# Side-chain recognition between a minibinder and an SCP2 domain-containing protein

The target is an SCP2 domain-containing protein from Neobacillus massiliamazoniensis.

Target sequence: MDEAVQTFINELKGREDLLQLVTNTEFQLSFFCGNQIFRMAFQNGDVFLLYEEDELLMNNKISGKQKELEELLEGKETLRSLMRKKQLMVSAPFRTILLLESIFYLTKASGSLREII

Starting binder sequence: SEEVVEKLYRLARENADDSDTLTIIYILIQYVIDGGEIPEEVVEELSKLSREVLERLLEIFENVDEAYAEVLRRRLQ

Co-folded model of the target and the binder:
Amino acid sequence: MDEAVQTFINELKGREDLLQLVTNTEFQLSFFCGNQIFRMAFQNGDVFLLYEEDELLMNNKISGKQKELEELLEGKETLRSLMRKKQLMVSAPFRTILLLESIFYLTKASGSLREII
Amino acid sequence: SEEVVEKLYRLARENADDSDTLTIIYILIQYVIDGGEIPEEVVEELSKLSREVLERLLEIFENVDEAYAEVLRRRLQ
């Protein structure tokens, strides 16, 4: 989990096209994986790790097993697909779920999407 | 399909200051790449788009994906 989260953040930081989705949006996301919690913040067109909950940011939560969370972060399964299969539990507004699904999926999409623009 | 994705990215750049519109456009890019149907929950979010953006989306999908085009036509009525 630690490596998957850090790899995802590092790759997303290089995706200016996707980070525009969070230029005017601020929230945090907590992954609950067994006894472990991993947090990231999305704000000001950036993404970064949080080591503690930020009480000023709206908190969104995803709970699941390590395999399913890693499949999400690696872009192998969509957020909505994992939710439909009941392999992840999500606490977030629907609009935030859509935004997160795009970010998780498209971060791992081939670099050809960047070249289209 | 690549042509559709290109057009959607261009529309997204034209709407860079509108987070709600960007979110919807980027989710449409995902479903075009995946080849899936637009979920009904996403269809309801289309009501947040301006008429101008909906017309541009219809132009993009018309004669390319009839299921997507029909969803967009209903929102324009």

All complexes described here are modelled, and every binding outcome is a prediction drawn from them, not a measurement.

## Helices 2 and 3 and their neighbouring loops

The binder mutations Pro39→Val + Glu41→Leu + Lys48→Ile are expected to weaken binding, so the starting design remains the current lead. They remove a like-charge pairing of Lys48 with target Arg95, but also the salt bridge from Glu41 to target Arg80, which Pro39 only grazes. The lost bridge may matter more, although the mutant cannot be placed reliably on the target.

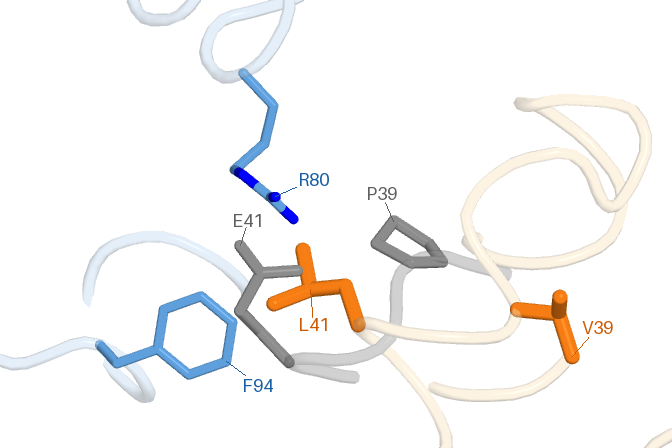
Glu41→Leu and Pro39→Val, overlaid on the earlier pose near Arg80 and Phe94, with old side chains gray, new ones orange and target residues blue. Here and below, any dashes link polar atoms that lie close in one sampled model; a bond that most other predictions lack is treated as absent in the text.

The Ser19→Gln + Ile29→Val mutant, built from the current lead, is the stronger predicted binder and replaces it. In helix 2, position 19 trades a hydrogen bond to target Thr25 for packing against it. The smaller Val29 settles against target Leu106, which isoleucine hardly reached, and binder Val5 meets target Leu113. Neither mutation can be credited alone.

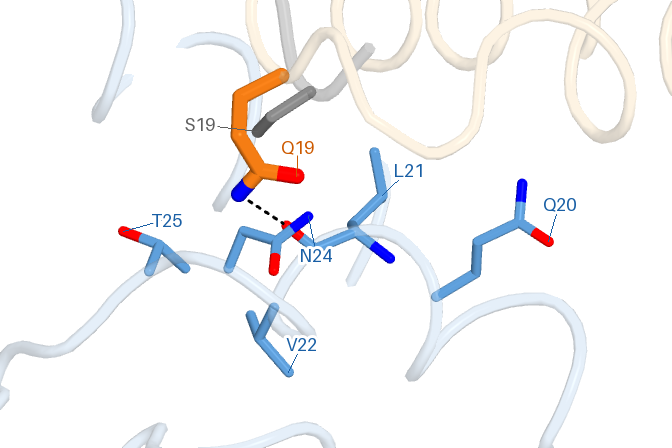
Ser19→Gln beside target Gln20, Leu21, Val22, Asn24 and Thr25.

Glu45→Asp yields a binder modelled to grip far less firmly than the current lead, and it is dropped. Glu45, in helix 3, lies against target Phe94 and forms a salt bridge with target Arg95. Aspartate keeps the charge but is a methylene shorter, and no dependable complex emerges, suggesting that reach matters here.

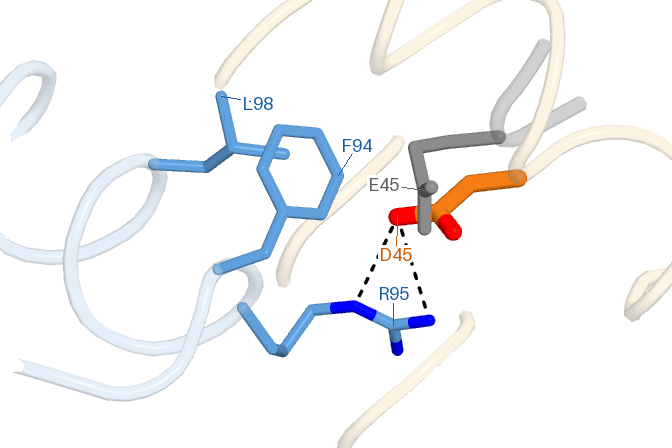
Glu45→Asp with target Phe94, Arg95 and Leu98.

Consider Ile33→Gln + Glu45→Gln. The pair hurts predicted binding badly and is discarded. Gln45 keeps the length of glutamate without the charge that pairs with target Arg95, while Gln33 puts a polar group where isoleucine skims target Tyr105 and Leu106. The binding geometry becomes uncertain, and either mutation could be responsible.

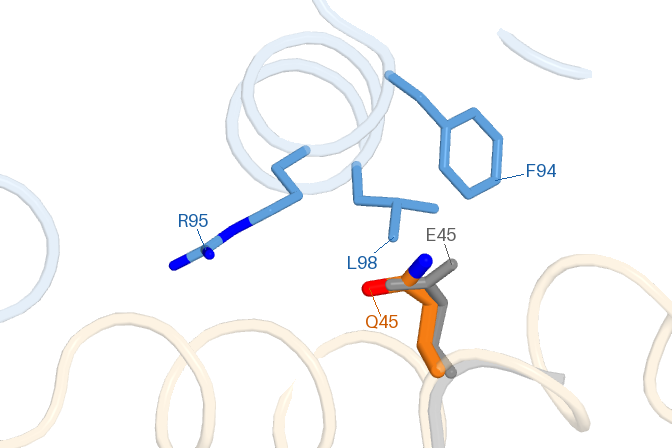
Glu45→Gln with target Phe94, Arg95 and Leu98.

The expectation is that Ala16→Leu + Val29→Tyr greatly weakens binding, so the current lead stands. Loop residue Ala16 brushes target Gln20 and Asn24, and Val29 rests on target Leu106. Both replacements are bulkier, making crowding plausible, though there is no trustworthy complex to confirm it.

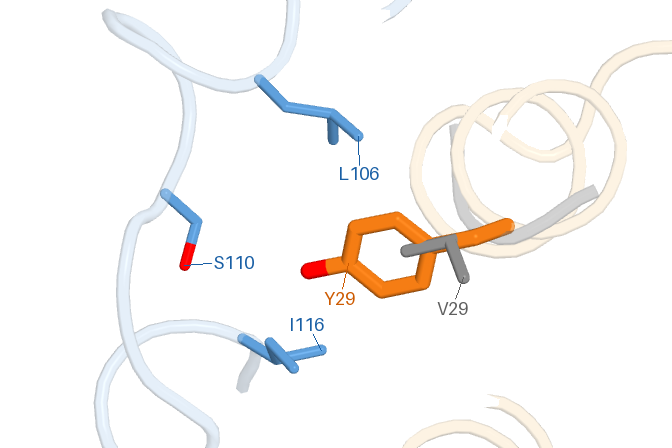
Val29→Tyr, overlaid on the earlier pose near target Leu106, Ser110 and Ile116.

Made from the current lead, the Ile27→Trp mutant is predicted to be much the stronger binder and is carried forward. Tryptophan preserves the contact with target Leu98 and adds a hydrogen bond to target Glu101 and a backbone hydrogen bond with target Ser102, although binder Val5 leaves target Leu113. The indole probably suits this mixed surface by offering both a broad nonpolar face and a hydrogen-bond donor.

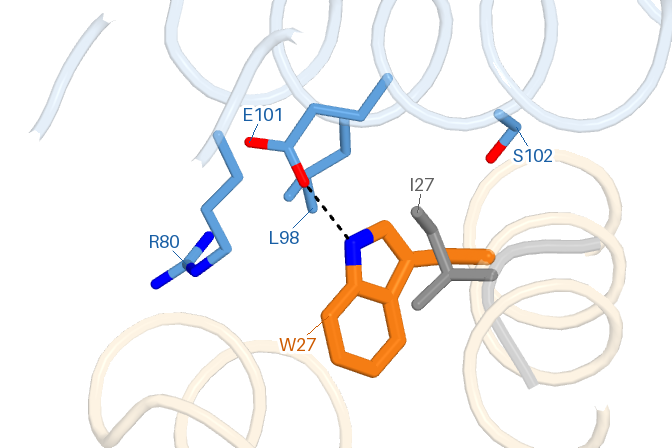
Ile27→Trp among target Arg80, Leu98, Glu101 and Ser102.

Leu22→Phe gives a binder with a far looser computed grip than the current lead, and it is set aside. Leu22, in helix 2, makes only glancing contact with target Gln20 and Leu21. The mutant finds no convincing placement, perhaps because a rigid ring needs more room than this site offers.

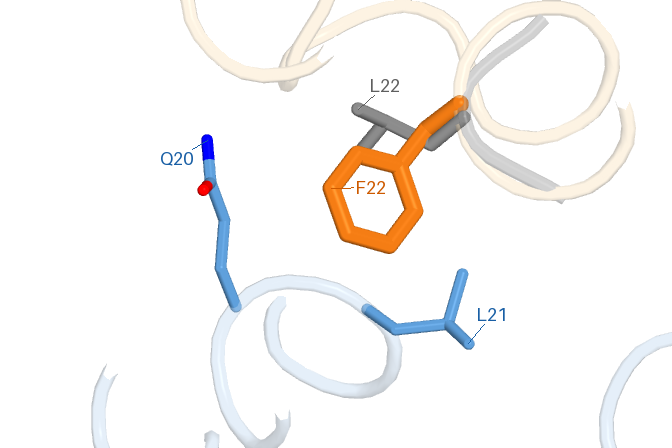
Leu22→Phe, overlaid on the earlier pose beside target Gln20 and Leu21.

## The patch around target Tyr105 and Leu113

Take Ile33→His. It hurts predicted binding and is not kept. Histidine lies against target Tyr105 and Leu113, as isoleucine does in the current lead. Elsewhere, target Arg80 exchanges its contact with binder Pro39 for polar bonds to binder Asp34 and Gly35. These contacts do not explain the decline.

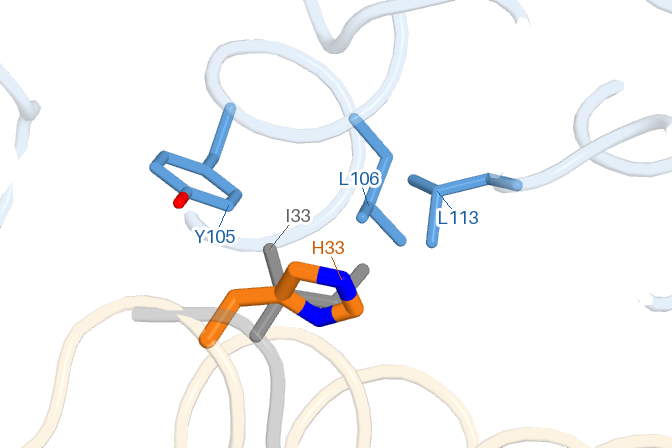
Ile33→His with target Tyr105, Leu106 and Leu113.

Glu6→Arg + Ile33→Met is expected to strengthen binding, and this mutant becomes the current lead. Position 6, in helix 1, stays against target Ile116 despite its reversed charge. Met33 retains the packing with target Tyr105 and Leu113 and adds a backbone hydrogen bond to that tyrosine. A flexible nonpolar chain may fit this patch well, but its effect cannot be separated from that of Arg6.

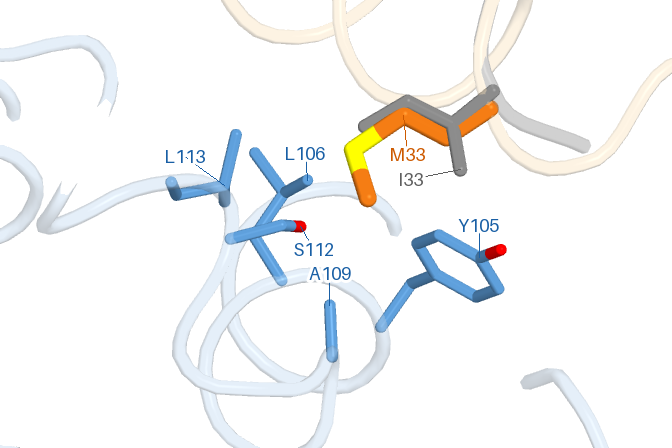
Ile33→Met with target Tyr105, Leu106, Ala109, Ser112 and Leu113.

## The middle of helix 2 and the flanking helices

The Leu22→Thr + Tyr26→Phe mutant is a weaker predicted binder than the current lead, which stays. Thr22 scarcely reaches target Leu21. Phe26 keeps target Leu18 and Leu21 as neighbours and gains Gln20 and Leu106, but has no hydroxyl to bond to the backbone of target Asp17. That loss may outweigh the added packing, though Thr22 could contribute.

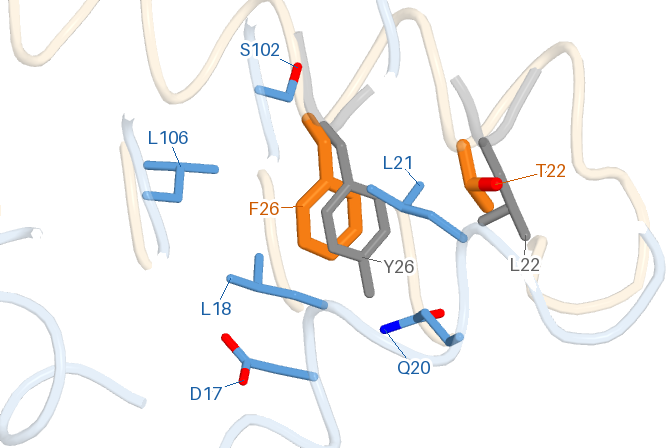
Tyr26→Phe and Leu22→Thr near target Asp17, Leu18, Gln20, Leu21 and Leu106.

Trp27→His + Val29→Ile produces a binder modelled to hold less firmly than the current lead, and it is dropped. His27 still engages target Leu98, Glu101 and Ser102, but Ile29 gives up target Leu106 and merely grazes Leu113. Binder Met33 and Val42 also lose their packing with target Tyr105 and Leu98, respectively. New polar bonds elsewhere apparently fail to compensate.

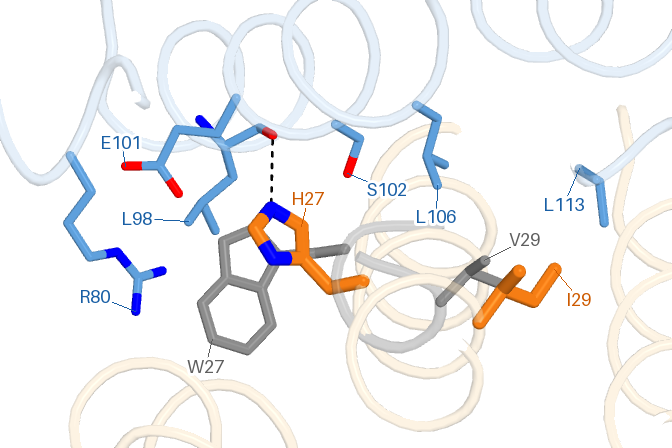
Trp27→His and Val29→Ile near target Leu98, Glu101, Ser102, Leu106 and Leu113.

Now consider Thr23→Trp + Glu41→Phe. It sharply reduces predicted binding and is rejected. Both rings lean on target Arg95 and Leu98, while position 23 loses target Leu99. Binder Asp20, Val42 and Glu45 lose their packing with target Arg95, Leu98 and Phe94, respectively, suggesting that the rings displace useful neighbours.

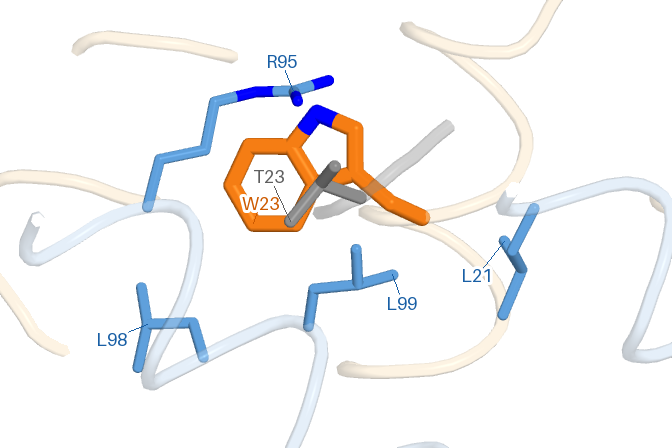
Thr23→Trp among target Leu21, Arg95, Leu98 and Leu99.

The prediction is that Tyr9→Gln + Glu41→Ser greatly weakens binding, so neither is retained. Tyr9, in helix 1, lies against target Asp17 and Ile117 and hydrogen-bonds to the aspartate, whereas glutamine keeps only the isoleucine contact. Ser41 still touches target Phe94 but lacks the charge of glutamate. Losing the link to Asp17 is a likely contributor, though it is not tested alone.

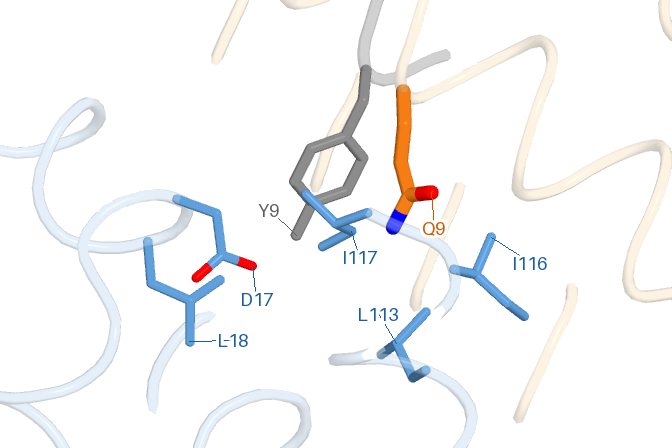
Tyr9→Gln with target Asp17, Leu18, Leu113, Ile116 and Ile117.

## The loop facing target Arg80 and the helices around it

Derived from the current lead, the Arg6→Ala + Trp27→Lys + Glu37→Phe mutant is predicted to be far weaker and is discarded. Alanine offers little surface to target Ile116, lysine replaces the indole beside target Leu98 with a charged chain, and Phe37 removes a loop carboxylate near target Arg80. Without a reliable complex, the cause remains open.

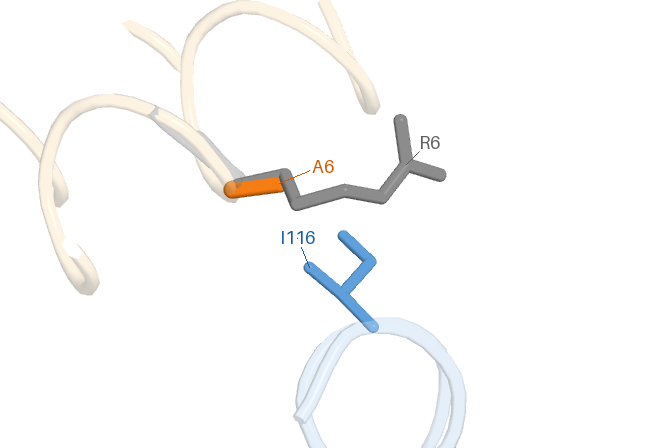
Arg6→Ala, overlaid on the earlier pose beside target Ile116.

Trp27→Ile + Gly36→Lys + Pro39→Asp yields a binder computed to grip more firmly, and it becomes the current lead. Where proline only brushed target Arg80, Asp39 forms salt bridges with target Arg80 and Arg84. Ile27 packs with target Leu98 and Glu101 without the hydrogen bonds of tryptophan, while binder Gln30 now bonds to that glutamate and binder Tyr31 to target Arg80. These gains plausibly offset both the lost indole and the like charge that Lys36 brings near target Arg84.

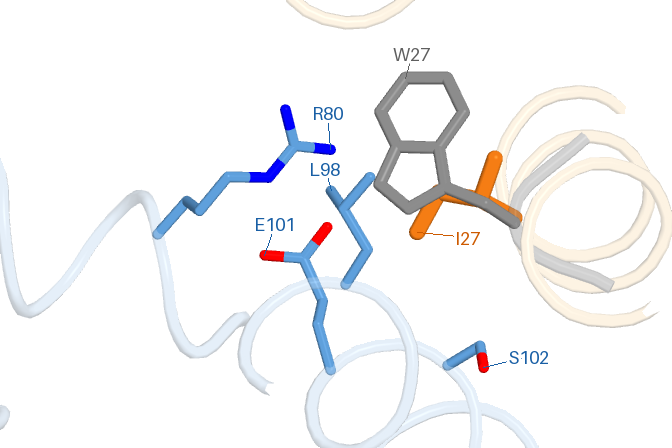
Trp27→Ile among target Arg80, Leu98, Glu101 and Ser102.

Turn to Asp34→Tyr + Glu45→Gly. It hurts predicted binding, and the current lead stands. Tyr34 still lies against target Tyr105 but lacks the hydrogen bond that aspartate made. Gly45 gives up target Phe94, and binder Asp20 loses its salt bridge to target Arg95. Glycine may also destabilize helix 3.

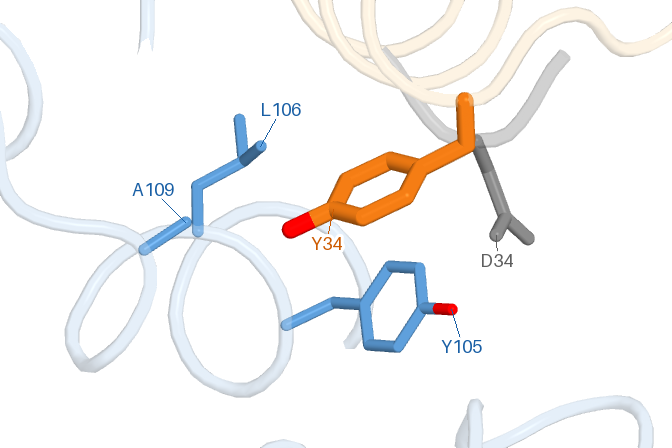
Asp34→Tyr with target Tyr105, Leu106 and Ala109.

Arg6→Met + Tyr26→Gln + Asp34→Asn is expected to weaken binding severely and is not adopted. It removes the ring lying against target Asp17, Leu18 and Leu21, and alters the partners of target Ile116 and Tyr105. The missing ring is a reasonable suspect, but the mutant's placement is too uncertain to tell.

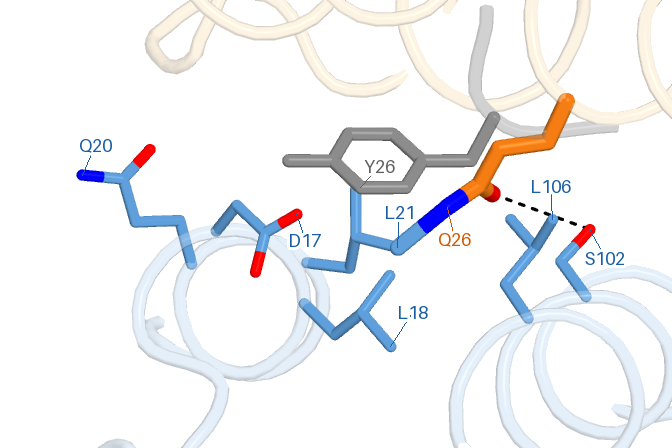
Tyr26→Gln near target Asp17, Leu18, Gln20, Leu21 and Leu106.

The Leu22→Ala + Val42→Ile mutant, built from the current lead, is the stronger predicted binder and is kept. In helix 3, the longer Ile42 reaches target Leu98, while Ala22 largely withdraws from target Leu21. Binder Tyr26 lets go of target Asp17 and Leu18, but helix 1 engages further: Val5 meets target Ile116, Tyr9 hydrogen-bonds to target Arg15, and Arg13 pairs with target Glu16. The binder may be reseating itself, through either mutation or both.

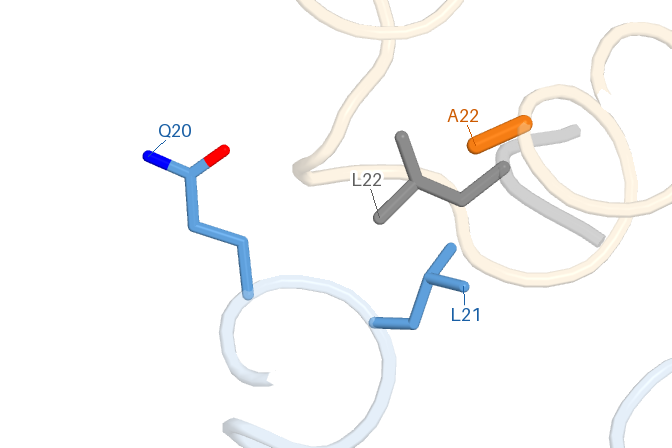
Leu22→Ala beside target Gln20 and Leu21.

## The interface as a whole

This last mutant is the best design overall, with a confidently modelled interface and far better predicted binding than the start. It carries Glu6→Arg + Ser19→Gln + Leu22→Ala + Ile29→Val + Ile33→Met + Gly36→Lys + Pro39→Asp + Val42→Ile.

Final binder sequence: SEEVVRKLYRLARENADDQDTATIIYILVQYVMDGKEIDEEIVEELSKLSREVLERLLEIFENVDEAYAEVLRRRLQ

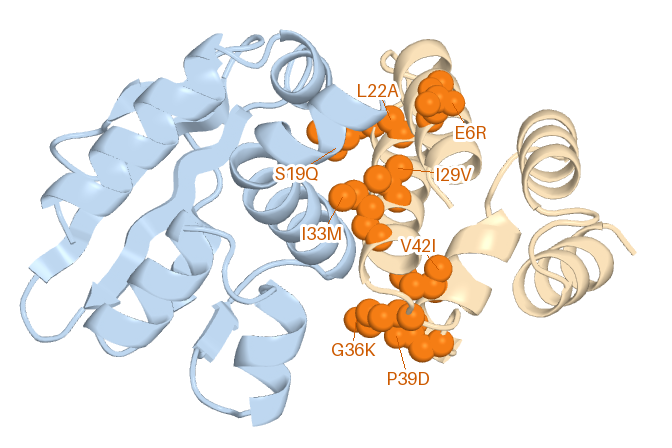
The final complex, with the target pale blue, the binder pale orange and side chains that differ from the start as orange spheres.

The predictions favor moderately sized side chains against the target's leucines: binder Thr23, Ile27 and Ile42 around Leu98, and Met33 against Leu113. Tryptophan also suits binder position 27, and far outperforms isoleucine when changed alone. Tyrosines at binder positions 9 and 26 appear to suit the surface around target Asp17 and Leu21.

Around this packing, they favor acidic groups facing the target's arginines, with binder Asp39 and Glu41 toward Arg80, and Asp20 and a full-length Glu45 toward Arg95. Binder Gln19, Gln30 and Asp34 supply hydrogen bonds to target Thr25, Glu101 and Tyr105, respectively.

Single mutations argue against phenylalanine at binder position 22, histidine at 33 and aspartate at 45. Combined mutations warn, less conclusively, against large rings at 23, 29 and 41, lysine at 27, and replacing Tyr9 or Tyr26.